# An antibody against a Nakamurella heavy-metal-associated domain

Let's begin with the surface our antibody covered: a helical face carrying acidic side chains, and beside it a stretch of largely nonpolar loops with an arginine at the edge. It belongs to a heavy-metal-associated domain-containing protein from Nakamurella.

Target sequence: MTQITSVPVLESFTTTFEVVGMTCSHCVGSVTGELTDTVLGVRNVQIDLASGEVIVVSAVPITESAATAAVEEAGYRLTPGSWR

Starting antibody Fv: VH: QVQLTESGPGLVAPSQSLSITCTVSGFSLTFYSVHWVRQPPGKGLEWLVVIRLRGRTSYNSALKSRLSISKDNSKSQVFLKMNSLQTDDTAMYYCARNNIFDYWGQGTTLTVSS VL: DIELTQSPATLSVTPGDSVSLSCRASQSILVILHWYQQKSHESPRLLIKYASELESGIPSRFSGSGSGTDFTLSINSVETEDFGMYFCQQNLGFLSTFGGGTKLEIK

Every structure and outcome here was computed from a modeled interface, not measured. H: and L: mark the antibody's heavy and light chains, each numbered sequentially, and target residues carry no prefix.

At the start, the heavy chain lay against the helices around D37 and E73, while the light chain covered L40, R43, A59 and V60. A script chose the replacements, making each mutant from the best design so far, the baseline.

## 1. H:L53→V

For H:L53→V, the model expected binding to fall sharply. The leucine in CDR-H2 had rested against G33 and D37, and the mutant could not be placed with confidence. Valine is shorter, so perhaps it could not reach the helix where glycine leaves room.

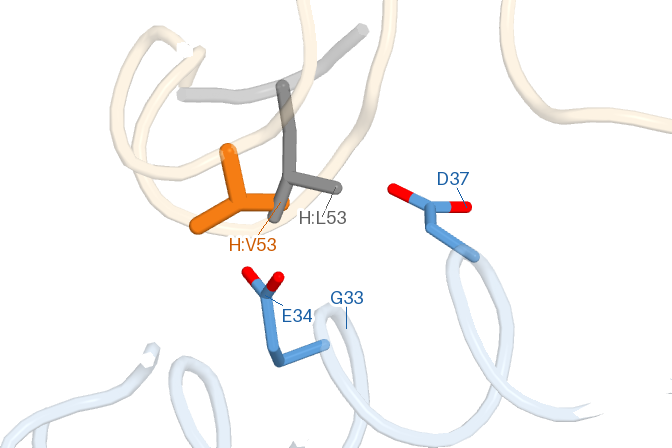
H:L53→V near G33, E34 and D37, with the old side chain gray, the new one orange and target residues blue. Throughout, dashed lines are the polar contacts of just the one model drawn; the text goes by what most predictions agree on, which may be fewer bonds.

## 2. H:F31→G and L:I32→L

If tested, H:F31→G with L:I32→L was predicted to come out behind the baseline. H:F31 had covered G29 and S30, and L:I32 had touched L40 and V60. No reliable pose emerged. Removing a whole ring seemed the likelier cause, but we could not separate the two replacements.

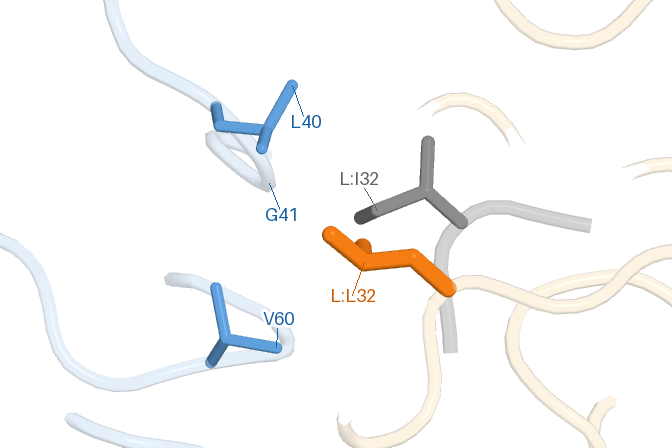
L:I32→L near L40, G41 and V60.

## 3. H:T30→D

Against the baseline, H:T30→D won by a wide margin on predicted affinity. This CDR-H1 threonine had made no steady contact, whereas aspartate hydrogen-bonded to H26. A carboxylate suits a histidine donor, and that bond apparently outweighed the one H:R54 lost to the A74 backbone. This mutant became the baseline.

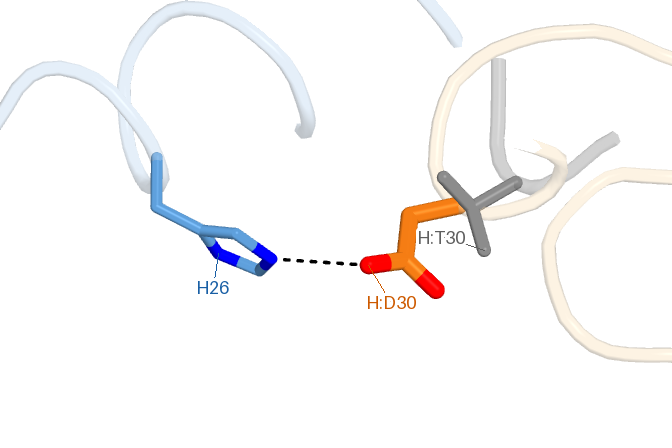
H:T30→D beside H26.

## 4. L:L30→V and L:S52→T

With L:L30→V and L:S52→T, the model expected a steep drop in binding. L:L30 in CDR-L1 had leaned on V60, while L:S52 in CDR-L2 only grazed L10. The mutant's placement was uncertain. Shortening the leucine may have cost a hydrophobic contact, though the threonine could also have contributed.

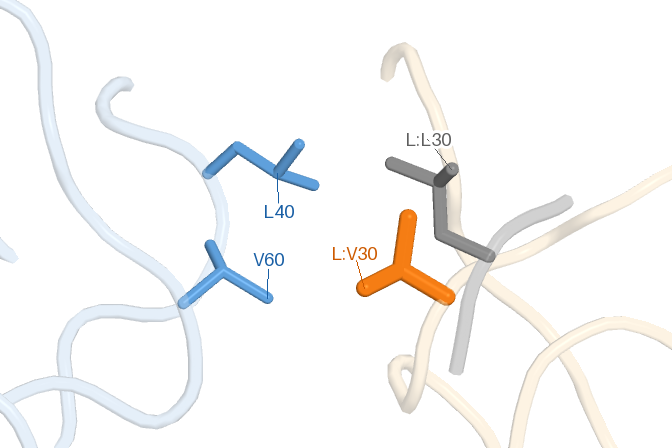
L:L30→V near L40 and V60.

## 5. H:R54→K and L:Y50→L

In a test, H:R54→K with L:Y50→L was predicted to finish ahead of the baseline. The CDR-H2 arginine had touched E73 and bonded to its backbone; lysine lay against A74 instead, and H:R56 gained packing on E73.

In CDR-L2, leucine kept tyrosine's contacts with G41 and A59 but gave up R43 and the hydrogen bond to the V42 backbone. So those bonds appeared dispensable, although neither replacement could take the credit alone. Both were carried forward.

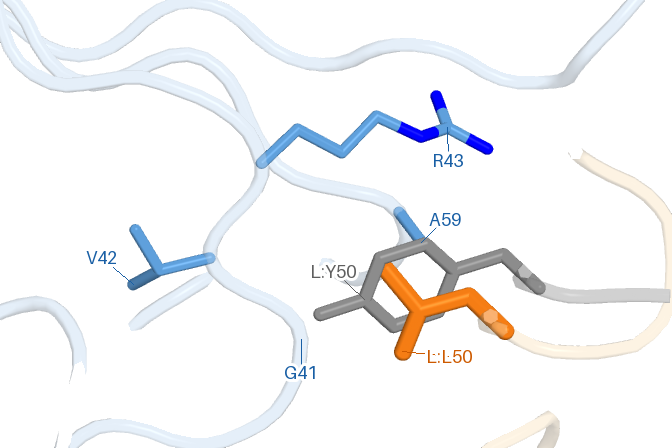
L:Y50→L among G41, V42, R43 and A59.

## 6. H:S33→D and L:L50→N

On predicted affinity, H:S33→D with L:L50→N lost heavily to the baseline. H:S33 in CDR-H1 had hydrogen-bonded to D37, and L:L50 had covered G41 and A59. Without a trustworthy pose, we had two suspects: a negative charge facing D37, and a polar amide on a nonpolar patch.

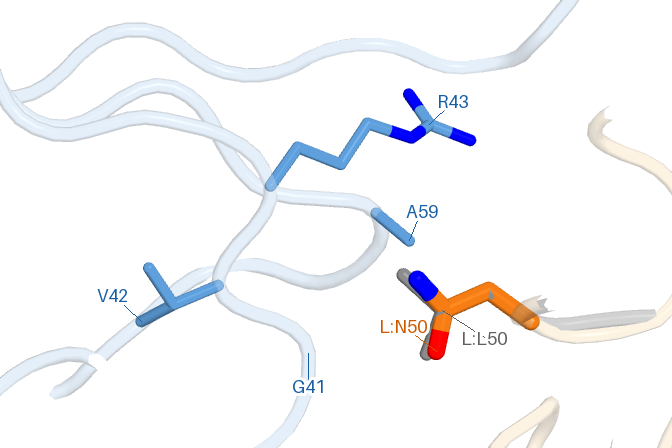
L:L50→N near G41, V42, R43 and A59, with the mutant laid onto the earlier design's pose.

## 7. L:L50→I

For L:L50→I, the model expected binding to weaken. Isoleucine held on to A59 but lost G41. These two side chains are isomers, so shape probably mattered here: branching next to the backbone seemed to cover the patch less well.

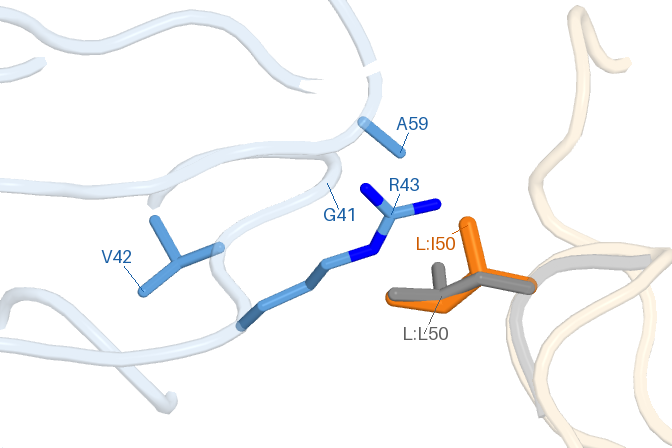
L:L50→I near G41, V42, R43 and A59.

## 8. L:E53→D and L:F94→T

Put to the test, L:E53→D with L:F94→T was predicted to beat the baseline. In CDR-L2, the shorter aspartate kept the salt bridge to R43 without glutamate's packing against it. In CDR-L3, threonine gave up the ring's contact with T38. Elsewhere, H:K54 gained E73 and L:I32 lost L40.

These contacts did not readily explain the gain or tell us which replacement earned it. Both entered the baseline.

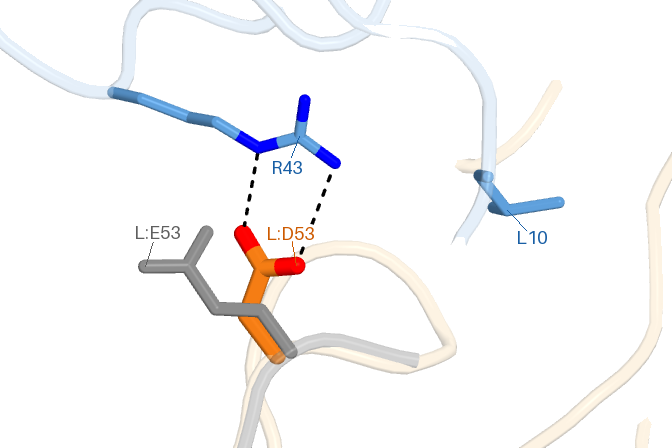
L:E53→D near L10 and R43.

## 9. H:L53→V

Against this newer baseline, H:L53→V lost on predicted affinity. This time we could see a pose: leucine had sat firmly on G33, E34 and D37, and valine merely brushed them. That supported the idea that this position needed leucine's reach.

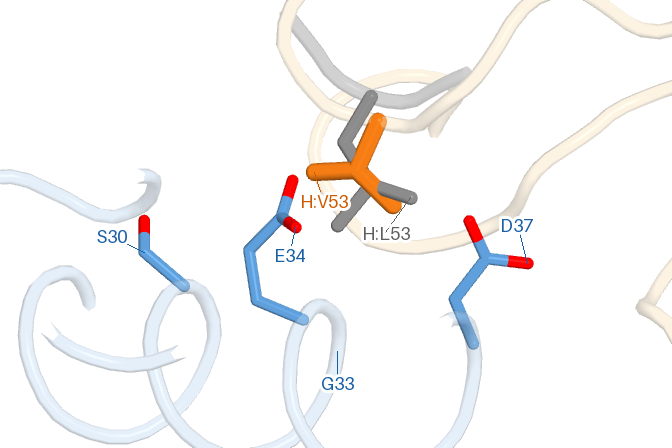
H:L53→V near S30, G33, E34 and D37.

## 10. H:F31→T

For H:F31→T, the model expected binding to decline. The CDR-H1 ring had spanned H26, G29 and S30, but threonine reached only G29. Next door, H:D30 lost its hydrogen bond to H26, suggesting that the ring also helped hold that pair together.

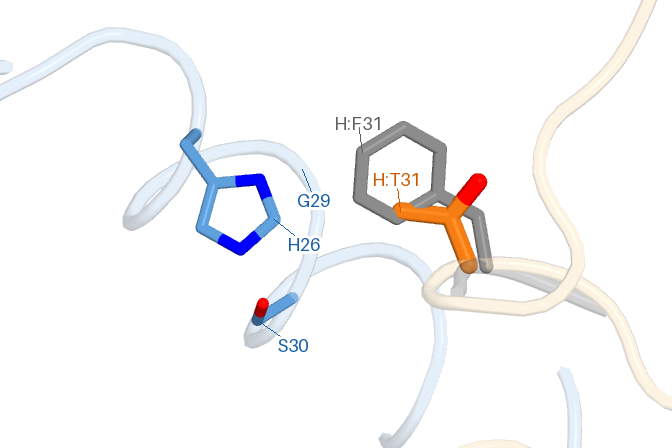
H:F31→T near H26, G29 and S30.

## 11. H:F31→W and L:L50→M

If tested, H:F31→W with L:L50→M was predicted to trail the baseline. Tryptophan kept H26 and G29 but missed S30, and the bond from H:D30 to H26 disappeared again. Methionine retained both G41 and A59. That pointed toward the larger ring fitting poorly, without clearing the methionine.

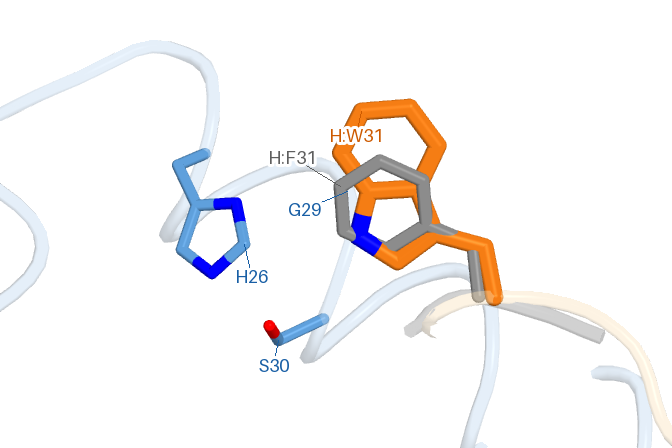
H:F31→W near H26, G29 and S30.

## 12. L:L30→W and L:V31→M

In predicted affinity, L:L30→W with L:V31→M fell short of the baseline. Tryptophan found no lasting contact where leucine had met V60. Valine had only skimmed A59 and V60, and methionine skimmed A59 alone. Extra bulk in CDR-L1 evidently bought no extra packing.

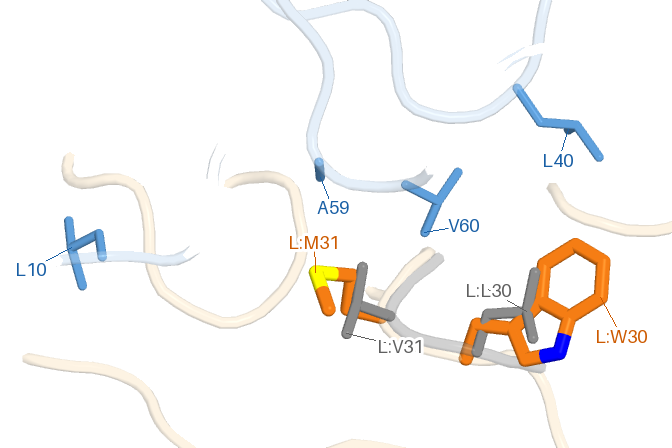
L:V31→M and L:L30→W near L10, L40, A59 and V60.

## 13. H:R56→Y and L:D53→I

With H:R56→Y and L:D53→I, the model expected binding to plunge. H:R56 in CDR-H2 had formed a salt bridge with E73, and L:D53 one with R43. The mutant had no dependable pose. Neutral side chains could preserve neither bridge, a plausible explanation, though each one's share remained unknown.

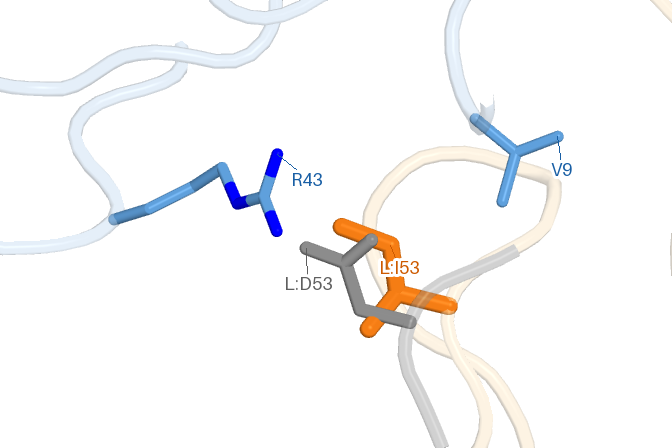
L:D53→I near V9 and R43.

## 14. L:S52→D and L:L92→I

In a test, L:S52→D with L:L92→I was predicted to come out about level with the baseline. Aspartate settled against L10, which serine had hardly touched, and in CDR-L3 isoleucine met L40 as leucine had. L:I32 regained L40, and L:D53 picked up L10. More contact brought no clear predicted benefit, so the baseline stayed.

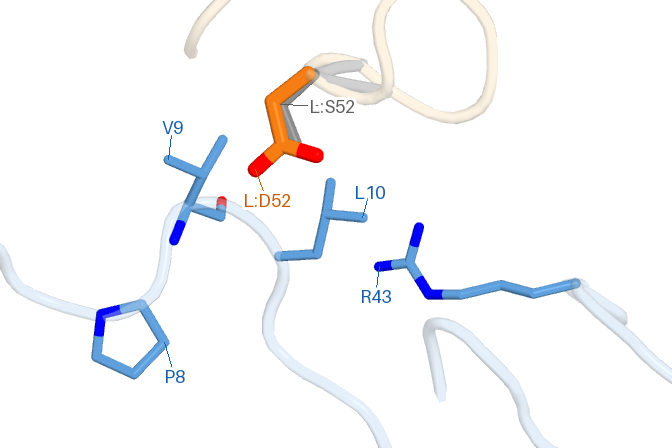
L:S52→D near P8, V9, L10 and R43.

## 15. H:R52→I and L:D53→N

Against the baseline, H:R52→I with L:D53→N lost by a large margin on predicted affinity. H:R52 in CDR-H2 had paired with D37, and L:D53 with R43. No convincing pose remained. Asparagine resembles aspartate but lacks its charge, so once again the loss of salt bridges on both chains was the likely cause.

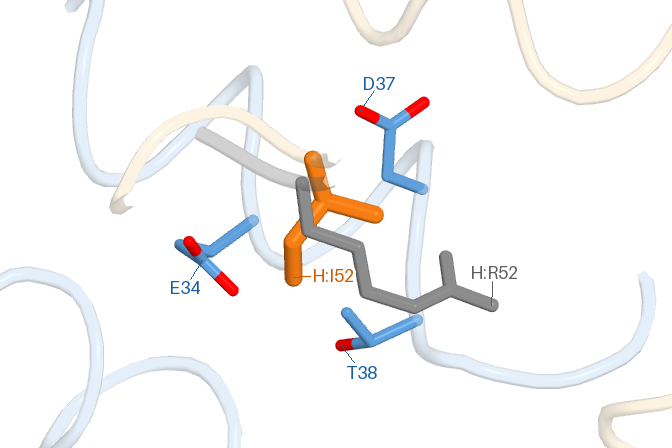
H:R52→I near E34, D37 and T38.

## 16. H:R56→Y and L:L50→R

For H:R56→Y with L:L50→R, the model expected a severe fall in binding, and it could not settle on a pose. Tyrosine removed the charge that had paired with E73. Arginine put a positive charge where leucine had covered G41 and A59, close to R43. Either could have been responsible.

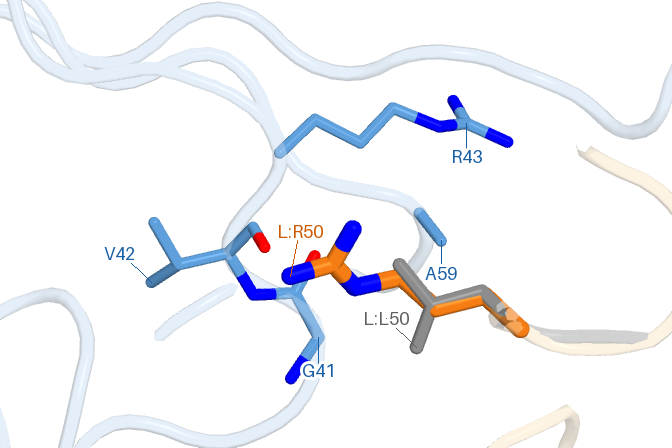
L:L50→R near G41, V42, R43 and A59, with the mutant laid onto the earlier design's pose.

## What the predictions favored

The best design was mutant 8, carrying H:T30→D, H:R54→K, L:Y50→L, L:E53→D and L:F94→T. Its interface was modeled with confidence, and it was predicted to bind far better than the start.

Final sequence: VH: QVQLTESGPGLVAPSQSLSITCTVSGFSLDFYSVHWVRQPPGKGLEWLVVIRLKGRTSYNSALKSRLSISKDNSKSQVFLKMNSLQTDDTAMYYCARNNIFDYWGQGTTLTVSS VL: DIELTQSPATLSVTPGDSVSLSCRASQSILVILHWYQQKSHESPRLLIKLASDLESGIPSRFSGSGSGTDFTLSINSVETEDFGMYFCQQNLGTLSTFGGGTKLEIK

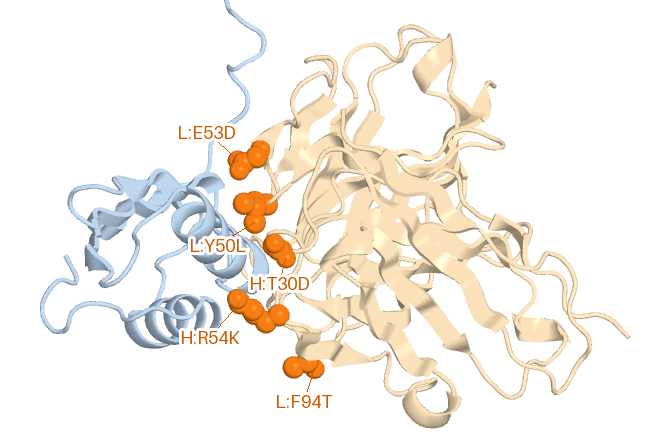
The whole final complex, with the target pale blue, the binder pale orange and side chains that differ from the start as orange spheres.

So what did this target want? On the helices, the predictions favored aspartate at H:30 to bond with H26, the only gain traced to a single replacement. They favored phenylalanine beside it at H:31, and leucine at H:53 to reach the surface around G33.

They also favored complementary charges: H:R52 opposite D37, H:R56 opposite E73, and an acid at L:53 opposite R43, although these were only changed alongside other positions. H:S33 added a hydrogen bond to D37, H:K54 lay against E73 and A74, and H:N99 in CDR-H3, never varied, bonded to the backbone of T36 and D37.

Over the loops, the favored side chains were medium-sized and nonpolar: leucine at L:50 for G41 and A59, leucine at L:30 for V60, and leucine or isoleucine at L:92 for L40.

The predictions argued against valine at H:53, isoleucine at L:50 and shrinking H:F31. With less certainty, because the replacements came in pairs, they also discouraged neutralizing the salt bridges, putting like charges near D37 or R43, and placing tryptophan at H:31 or L:30.